# Fitting a minibinder to an AraC-type domain

The starting design is a 92-residue helical minibinder. It lays its second helix across the target, an AraC-type arabinose-binding/dimerisation domain-containing protein from Loigolactobacillus. Every structure and binding effect here is computed, and none is measured.

Target sequence: MKILLANDRLDTQAEPLLKEKKQVITHLHLAGQTVIPMQKSAMTVTVVPVHGRVVFATANDKTEIYPGKVVVMLPNEAHRLEALEDSDVIMIHYKLAE

Starting binder: SEDELIDKLAEEVLENYFGKNFSEIKNAKEAFIAAINILINVVDLYGDKYSKKFVEKLAIKIAKIVIKEAGDRVDAEELLKKLKKFIKFLLQ

Backbone model:
Amino acid sequence: MKILLANDRLDTQAEPLLKEKKQVITHLHLAGQTVIPMQKSAMTVTVVPVHGRVVFATANDKTEIYPGKVVVMLPNEAHRLEALEDSDVIMIHYKLAE
Amino acid sequence: SEDELIDKLAEEVLENYFGKNFSEIKNAKEAFIAAINILINVVDLYGDKYSKKFVEKLAIKIAKIVIKEAGDRVDAEELLKKLKKFIKFLLQ
């Protein structure tokens, strides 16, 4: 069992939580109005908001996410994030087992 | 050469996974987050194909390109130091 704690006083905009062969977990702290530009991932990406409110956009869809509302992106789905307020998200990049 | 391959792969990764969205980066915080997302992909794409030393050189090349494109919006020396620390985390 591995326990990962996100730093609630993060003074950087991203902190590594876990690196495994098929999984990377990071915590992002996004000050309000922070934009992460449209980009893709070769891995599956799950975004778990733990504080605040973030606009999550793909090429065709746009939604707000907040604690309790999780998005999952398939490989090569382009995505953009914009924090509406000070926000914290857990980003999980992973490959599914076959 | 190795340097020529690194330049080619860096260009391909940025073109395929980030495109031309550098103008949206407003400051060092946004540059750092954009860069780490790209670097996670680099390790996934090439970590099993090339040596750790090669992948590290490729990752540093990509980090330097992101910093160059951000220009005076970032402190290049400070941001590179932070990105190198993250690269070491990814390659452990």

The binder's first helix and the loop after it lie along target Pro37 to Ala42, while its fourth helix rests on the strands bearing target Pro16 and Val24. Residues below belong to the binder unless marked as the target's.

## The two flanks

What happens with Phe32 to Glu, Phe89 to Leu and Leu90 to Ile? Phe32 touches target Ala14, Phe89 covers target Pro16, Leu18 and Lys19, and Leu90 meets target Val24. Predicted affinity falls. Glu32 only grazes the target, Leu89 retains just the proline, and Ile90 trades Val24 for a backbone hydrogen bond. Lost hydrophobic cover is a plausible cause.

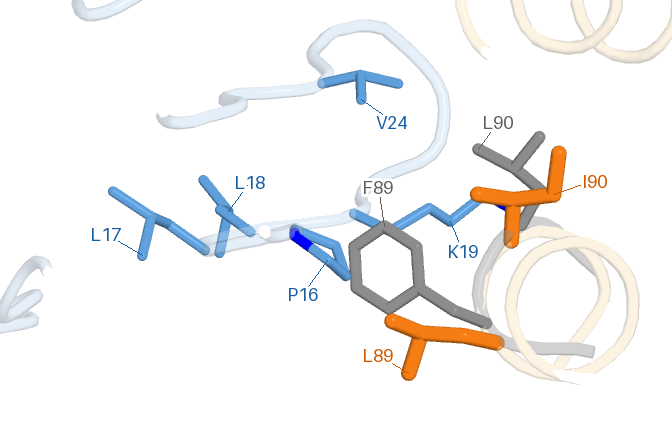
Phe89 to Leu and Leu90 to Ile near target Pro16, Lys19 and Val24, with old side chains gray, new ones orange and target residues blue. Here and below, any dashes link polar atoms that lie close in one sampled model; the discussion ignores those that don't recur across predictions.

How about Ile6 to Val with Tyr17 to Leu? Ile6 has no steady target contact, while Tyr17 lies along target Lys40 to Ala42. The pair is expected to help and becomes the running best. Leu17 keeps a backbone hydrogen bond to target Lys40, and elsewhere Ile25 reaches target Pro37 and Asn37 bonds to target Gln39. The smaller side chain may let this flank settle.

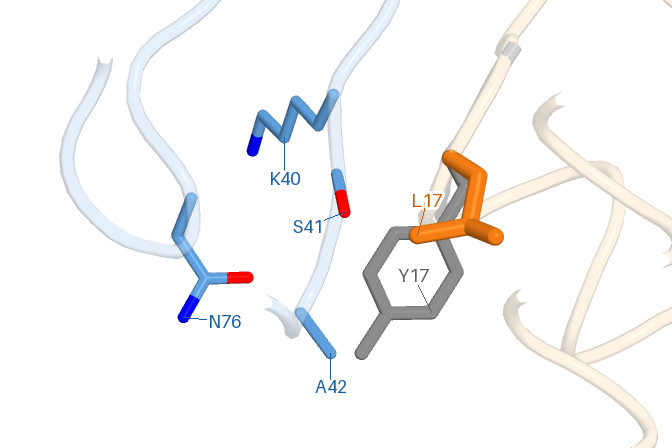
Tyr17 to Leu beside target Lys40, Ser41 and Ala42.

## Along the central helix

Can helix 2 take Glu30 to Trp, Ile40 to Phe and Asn41 to Met? The originals contact target Val35, target Val24 and His93, and target Ser41 and Ala42, respectively. This candidate is expected to be a far weaker binder. The model cannot place it reliably, so crowding and lost hydrogen bonds are only guesses.

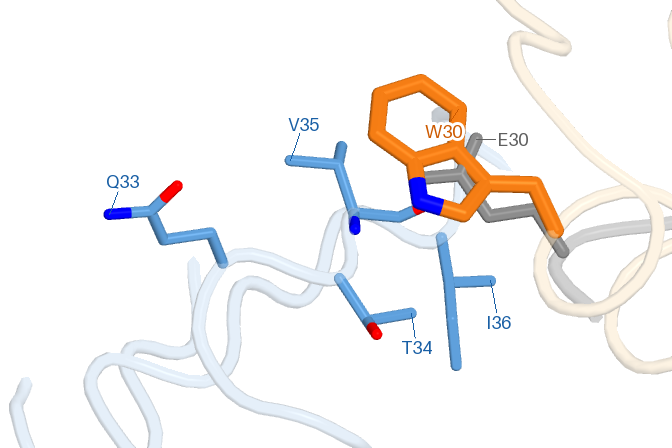
Glu30 to Trp near target Thr34 and Val35.

What of Phe18 to Ala, Ala34 to Ser and Asn37 to Asp? All three lie near target Gln39, with Phe18 also against target Pro37 and Asn37 also bonding to target His93 and Lys40. The set is predicted to be harmless, leaving the running best in place. Ser34 and Asp37 both hydrogen-bond to the glutamine, perhaps offsetting the lost ring.

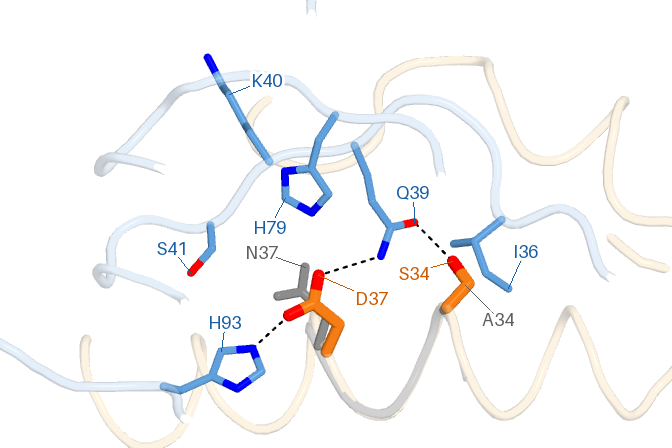
Asn37 to Asp and Ala34 to Ser around target Gln39 and His93.

How does Ala34 to Ser fare with Asp44 to Ala? Ala34 brushes target Gln39, and Asp44 forms a salt bridge with target Lys95. Predicted affinity holds steady, and neither is kept. Ala44 still touches target Met43 and bonds to the lysine through its backbone, so the salt bridge seems dispensable.

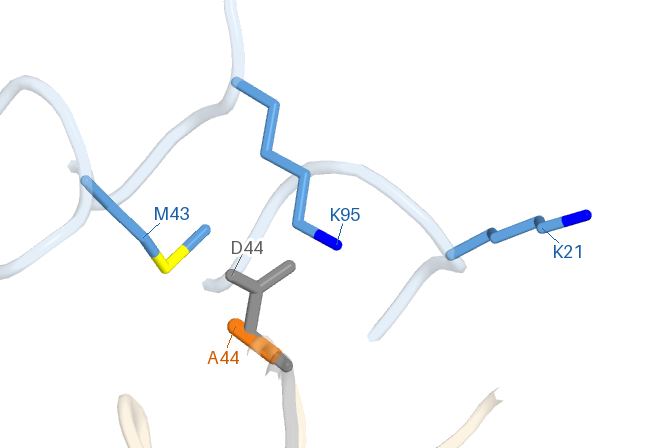
Asp44 to Ala beside target Met43 and Lys95.

What if Ala34 to Ser comes with Lys29 to Glu and Lys61 to Arg? Lys29 leans on target Gln13, and Lys61 makes no steady contact. Predicted affinity rises, and all three enter the running best. Glu29 adds hydrogen bonds to target Thr34 and the backbone of target Ala31. With Ser34 making little contact and Arg61 none, those bonds are the likeliest explanation.

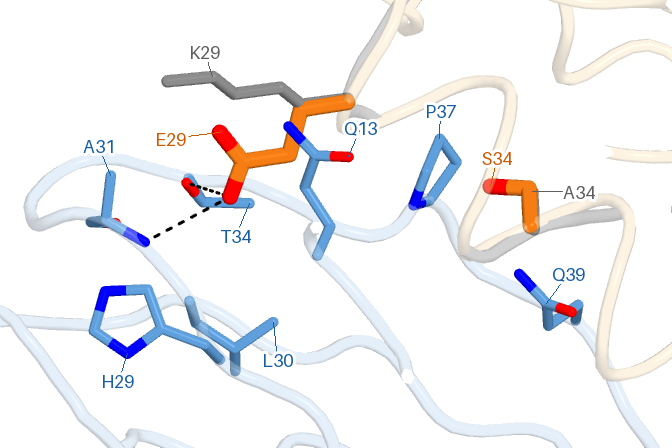
Lys29 to Glu and Ala34 to Ser near target Ala31, Thr34 and Gln39.

## Around target Pro37 and Val24

Where do Leu17 to Val, Ile25 to Gly and Leu90 to Met lead? These residues rest against target Lys40, Pro37 and Val24, respectively. Predicted affinity falls sharply. Met90 keeps its contact, but Val17 retains only the backbone bond, Gly25 loses the proline, and Asn21 no longer bonds to target Met38. That whole flank appears to loosen.

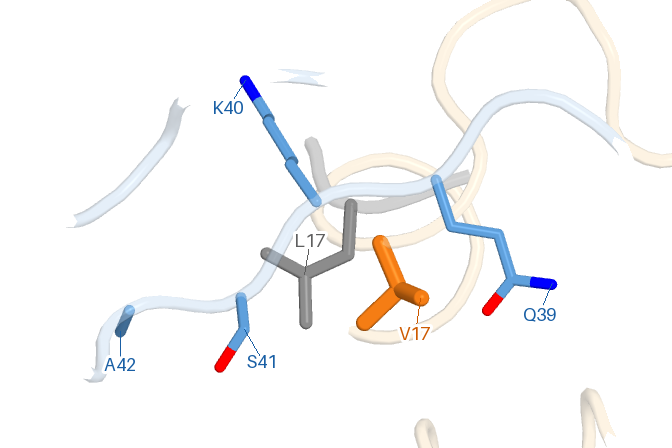
Leu17 to Val beside target Lys40 and Ser41.

What about Ile25 to Val and Ser34 to Arg? Ile25 sits against target Pro37, which Ser34 only skims. The pair is expected to hurt badly. Arg34 takes up the proline, while Val25 and Phe18 lose it and Asn21 loses its hydrogen bond. The long arginine may displace its neighbours.

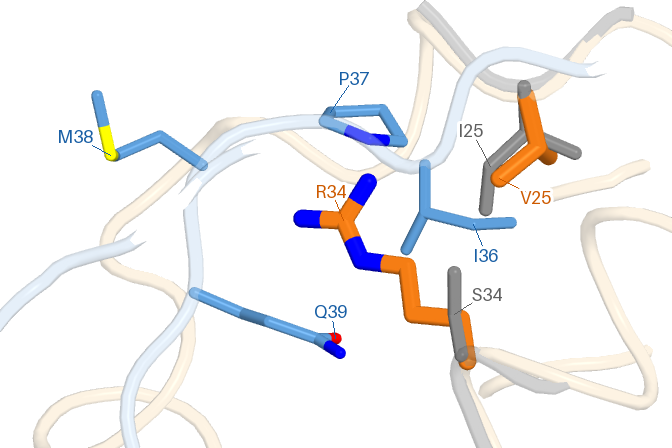
Ser34 to Arg and Ile25 to Val around target Pro37.

How does the strand surface take Ile40 to Phe, Phe89 to Tyr and Leu90 to Arg? Ile40 and Leu90 share target Val24, and Phe89 reaches target Leu18. The combination is predicted to be very harmful. Phe40 adds target Thr26 and Arg90 adds target Lys19, but Tyr89 loses the leucine and Ile33 leaves target Leu28. Extra bulk, or a positive charge beside the lysine, could be responsible.

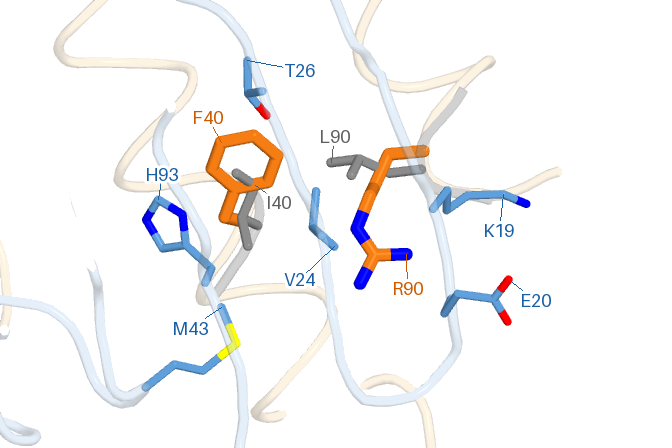
Ile40 to Phe and Leu90 to Arg near target Lys19, Val24 and His93.

What follows from Ser34 to His, Asp44 to Val and Leu90 to Gln? The originals skim target Pro37, pair with target Lys95 and touch target Val24, respectively. A much weaker binder is expected. His34 bonds to target Gln39, but Val44 loses the lysine, Gln90 makes only glancing contact, and Phe89 slips off target Leu18 and Lys19. The new bond apparently cannot repay the disturbed packing.

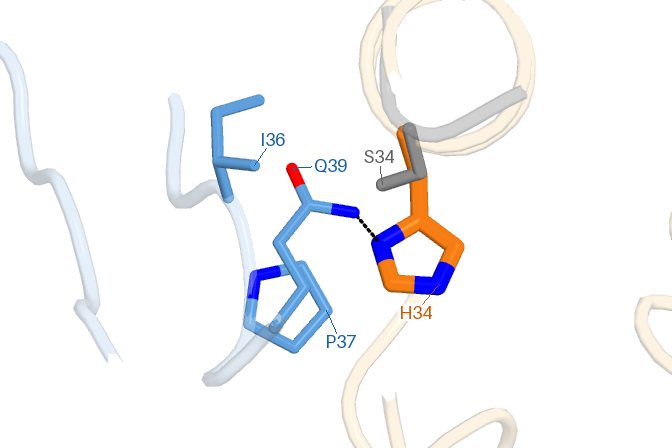
Ser34 to His beside target Pro37 and Gln39.

And Ser34 to Arg with Glu24 to Ala? Both originals border target Pro37. Predicted affinity falls. Ala24 loses contact, and as Arg34 settles on the proline, Phe18 and Ile25 leave it and the Asn21 bond again disappears. The repeat suggests that arginine crowds this spot.

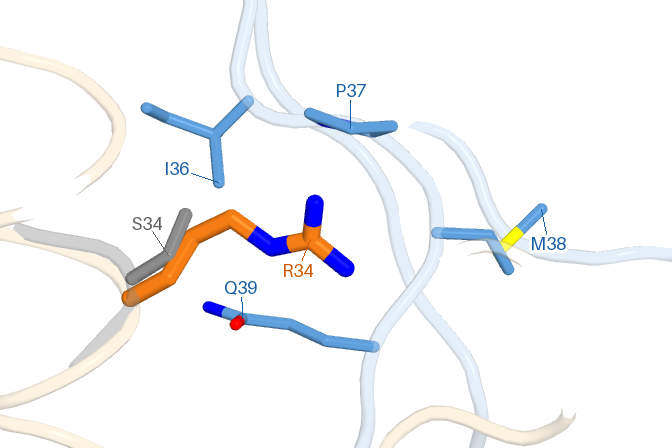
Ser34 to Arg near target Ile36 and Pro37.

## The hydrophobic strand surface

What does trimming Phe86 to Val and Leu90 to Ala do? They touch target Pro16 and Val24, respectively. The pair is predicted to be harmless but is not carried forward. Both contacts vanish, and Ala90 gains a backbone hydrogen bond to target Lys19. Neither large side chain seems essential, which cautions against blaming position 90 for earlier losses.

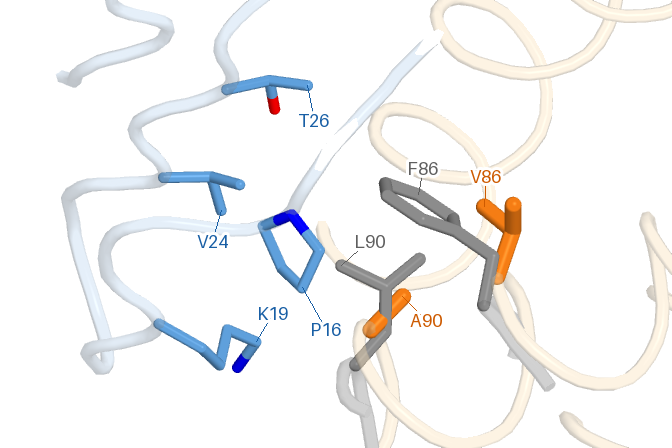
Leu90 to Ala and Phe86 to Val near target Pro16, Lys19 and Val24.

How do Leu17 to Glu, Phe32 to Trp and Ile33 to Met compare? Leu17 lies against target Lys40, Phe32 against target Ala14, and Ile33 among target Gln13, Leu28 and Ile36. They are expected to hurt severely. Trp32 and Met33 touch more of the target, yet Glu17 keeps only its backbone bond and Ile25 loses target Pro37. The larger side chains may prop the interface apart.

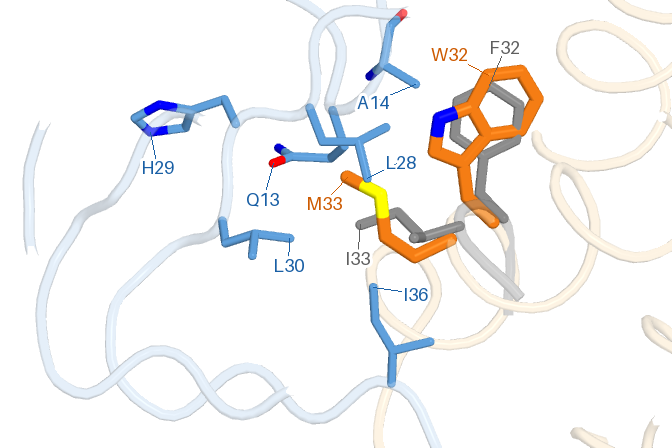
Ile33 to Met and Phe32 to Trp near target Gln13, Ala14 and Leu28.

## The polar rim

What comes of Asn41 to Ser, Val43 to Glu and Asp44 to Ala? Asn41 bonds to target Ser41 and Ala42, Val43 grazes target Lys19, and Asp44 pairs with target Lys95. A stronger binder is expected, and this becomes the running best. Glu43 forms a salt bridge with target Lys19, while binder Ser41 keeps the bond to target Ala42. The new charge pair probably contributes, though it is never tested alone. Glu29 meanwhile loses its hydrogen bonds and shifts to target Thr12.

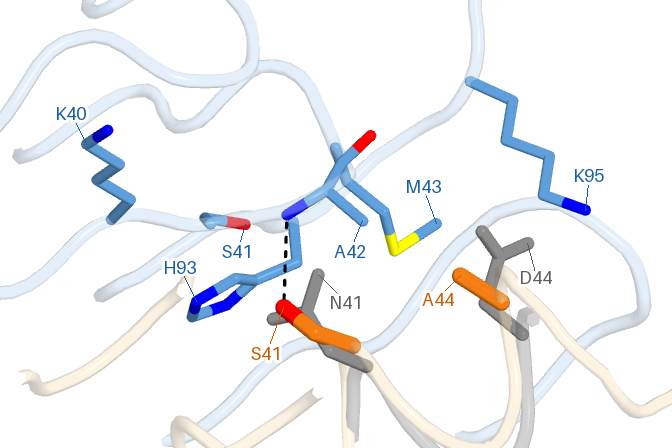
Asn41 to Ser and Asp44 to Ala near target Ala42, Met43 and Lys95.

What about Glu24 to Lys, Glu29 to Lys and Leu39 to Phe? Glu24 now forms a salt bridge with target Arg80, Glu29 touches target Thr12, and Leu39 has no steady contact. The set is predicted to be harmful. Lys29 moves to target Gln13 and Phe39 stays off the target. Lys24 loses the salt bridge, and repulsion from the arginine may add to the cost.

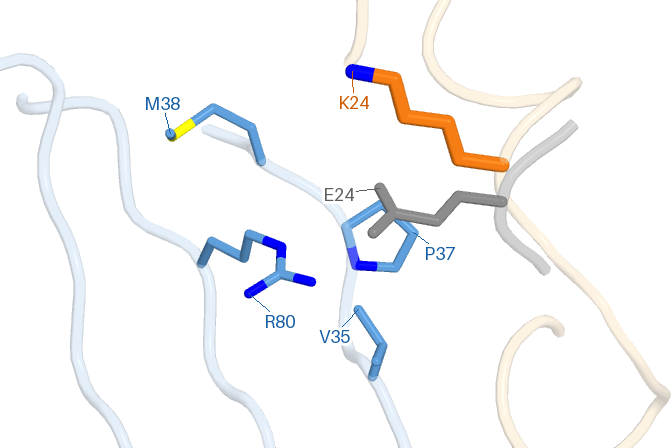
Glu24 to Lys near target Pro37 and Arg80.

How do Asn21 to Phe, Lys26 to Tyr and Phe89 to Tyr turn out? Asn21 and Lys26 bond to the backbone of target Met38 and Gln33, respectively, and Phe89 spans target Pro16, Leu18 and Lys19. Predicted affinity falls. Tyr89 swaps packing against the leucine for hydrogen bonds to the target backbone, but both loop bonds are lost, which may outweigh that gain.

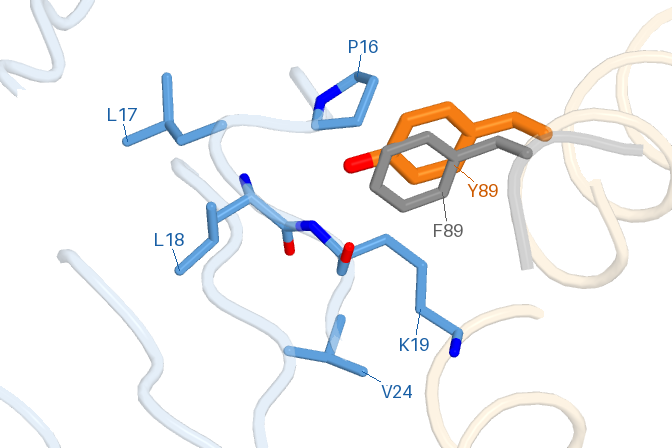
Phe89 to Tyr near target Pro16, Leu18 and Lys19.

## What this target wants

The best design carries Ile6 to Val, Tyr17 to Leu, Lys29 to Glu, Ala34 to Ser, Asn41 to Ser, Val43 to Glu, Asp44 to Ala and Lys61 to Arg. Its modelled interface is confident, and it is expected to be a far stronger binder than the start.

Final binder: SEDELVDKLAEEVLENLFGKNFSEIKNAEEAFISAINILISVEALYGDKYSKKFVEKLAIRIAKIVIKEAGDRVDAEELLKKLKKFIKFLLQ

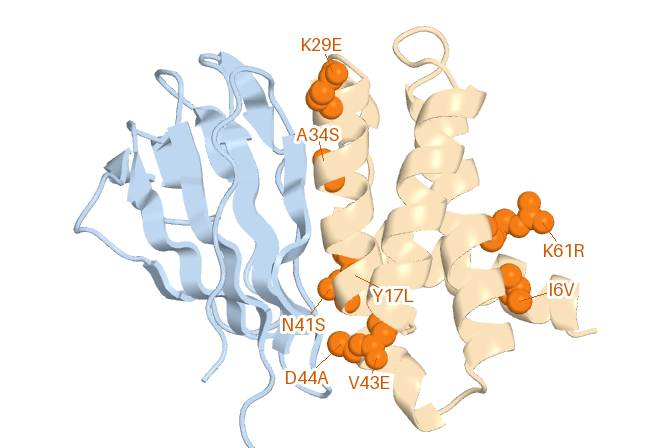
The final complex, with the target pale blue, the binder pale orange and side chains that differ from the start as orange spheres.

Because substitutions came in groups, advice on any one position is an inference. The predictions favor a snug hydrophobic contact surface, with Ile33 and Ile40 in the middle, Phe32 and Phe89 on the strands, Leu17 against target Lys40 and Ile25 on target Pro37. Around it they favor Asn21 bonding to the target backbone, acids at 24 and 43 facing target Arg80 and Lys19, glutamate at 29, and small residues at 34, 41 and 44. Positions 18, 86 and 90 can apparently tolerate trimming.

They disfavor bulk at 34 or 40, shortening Ile25, lysine facing target Arg80, and aromatic rings in place of the loop's hydrogen-bonding side chains.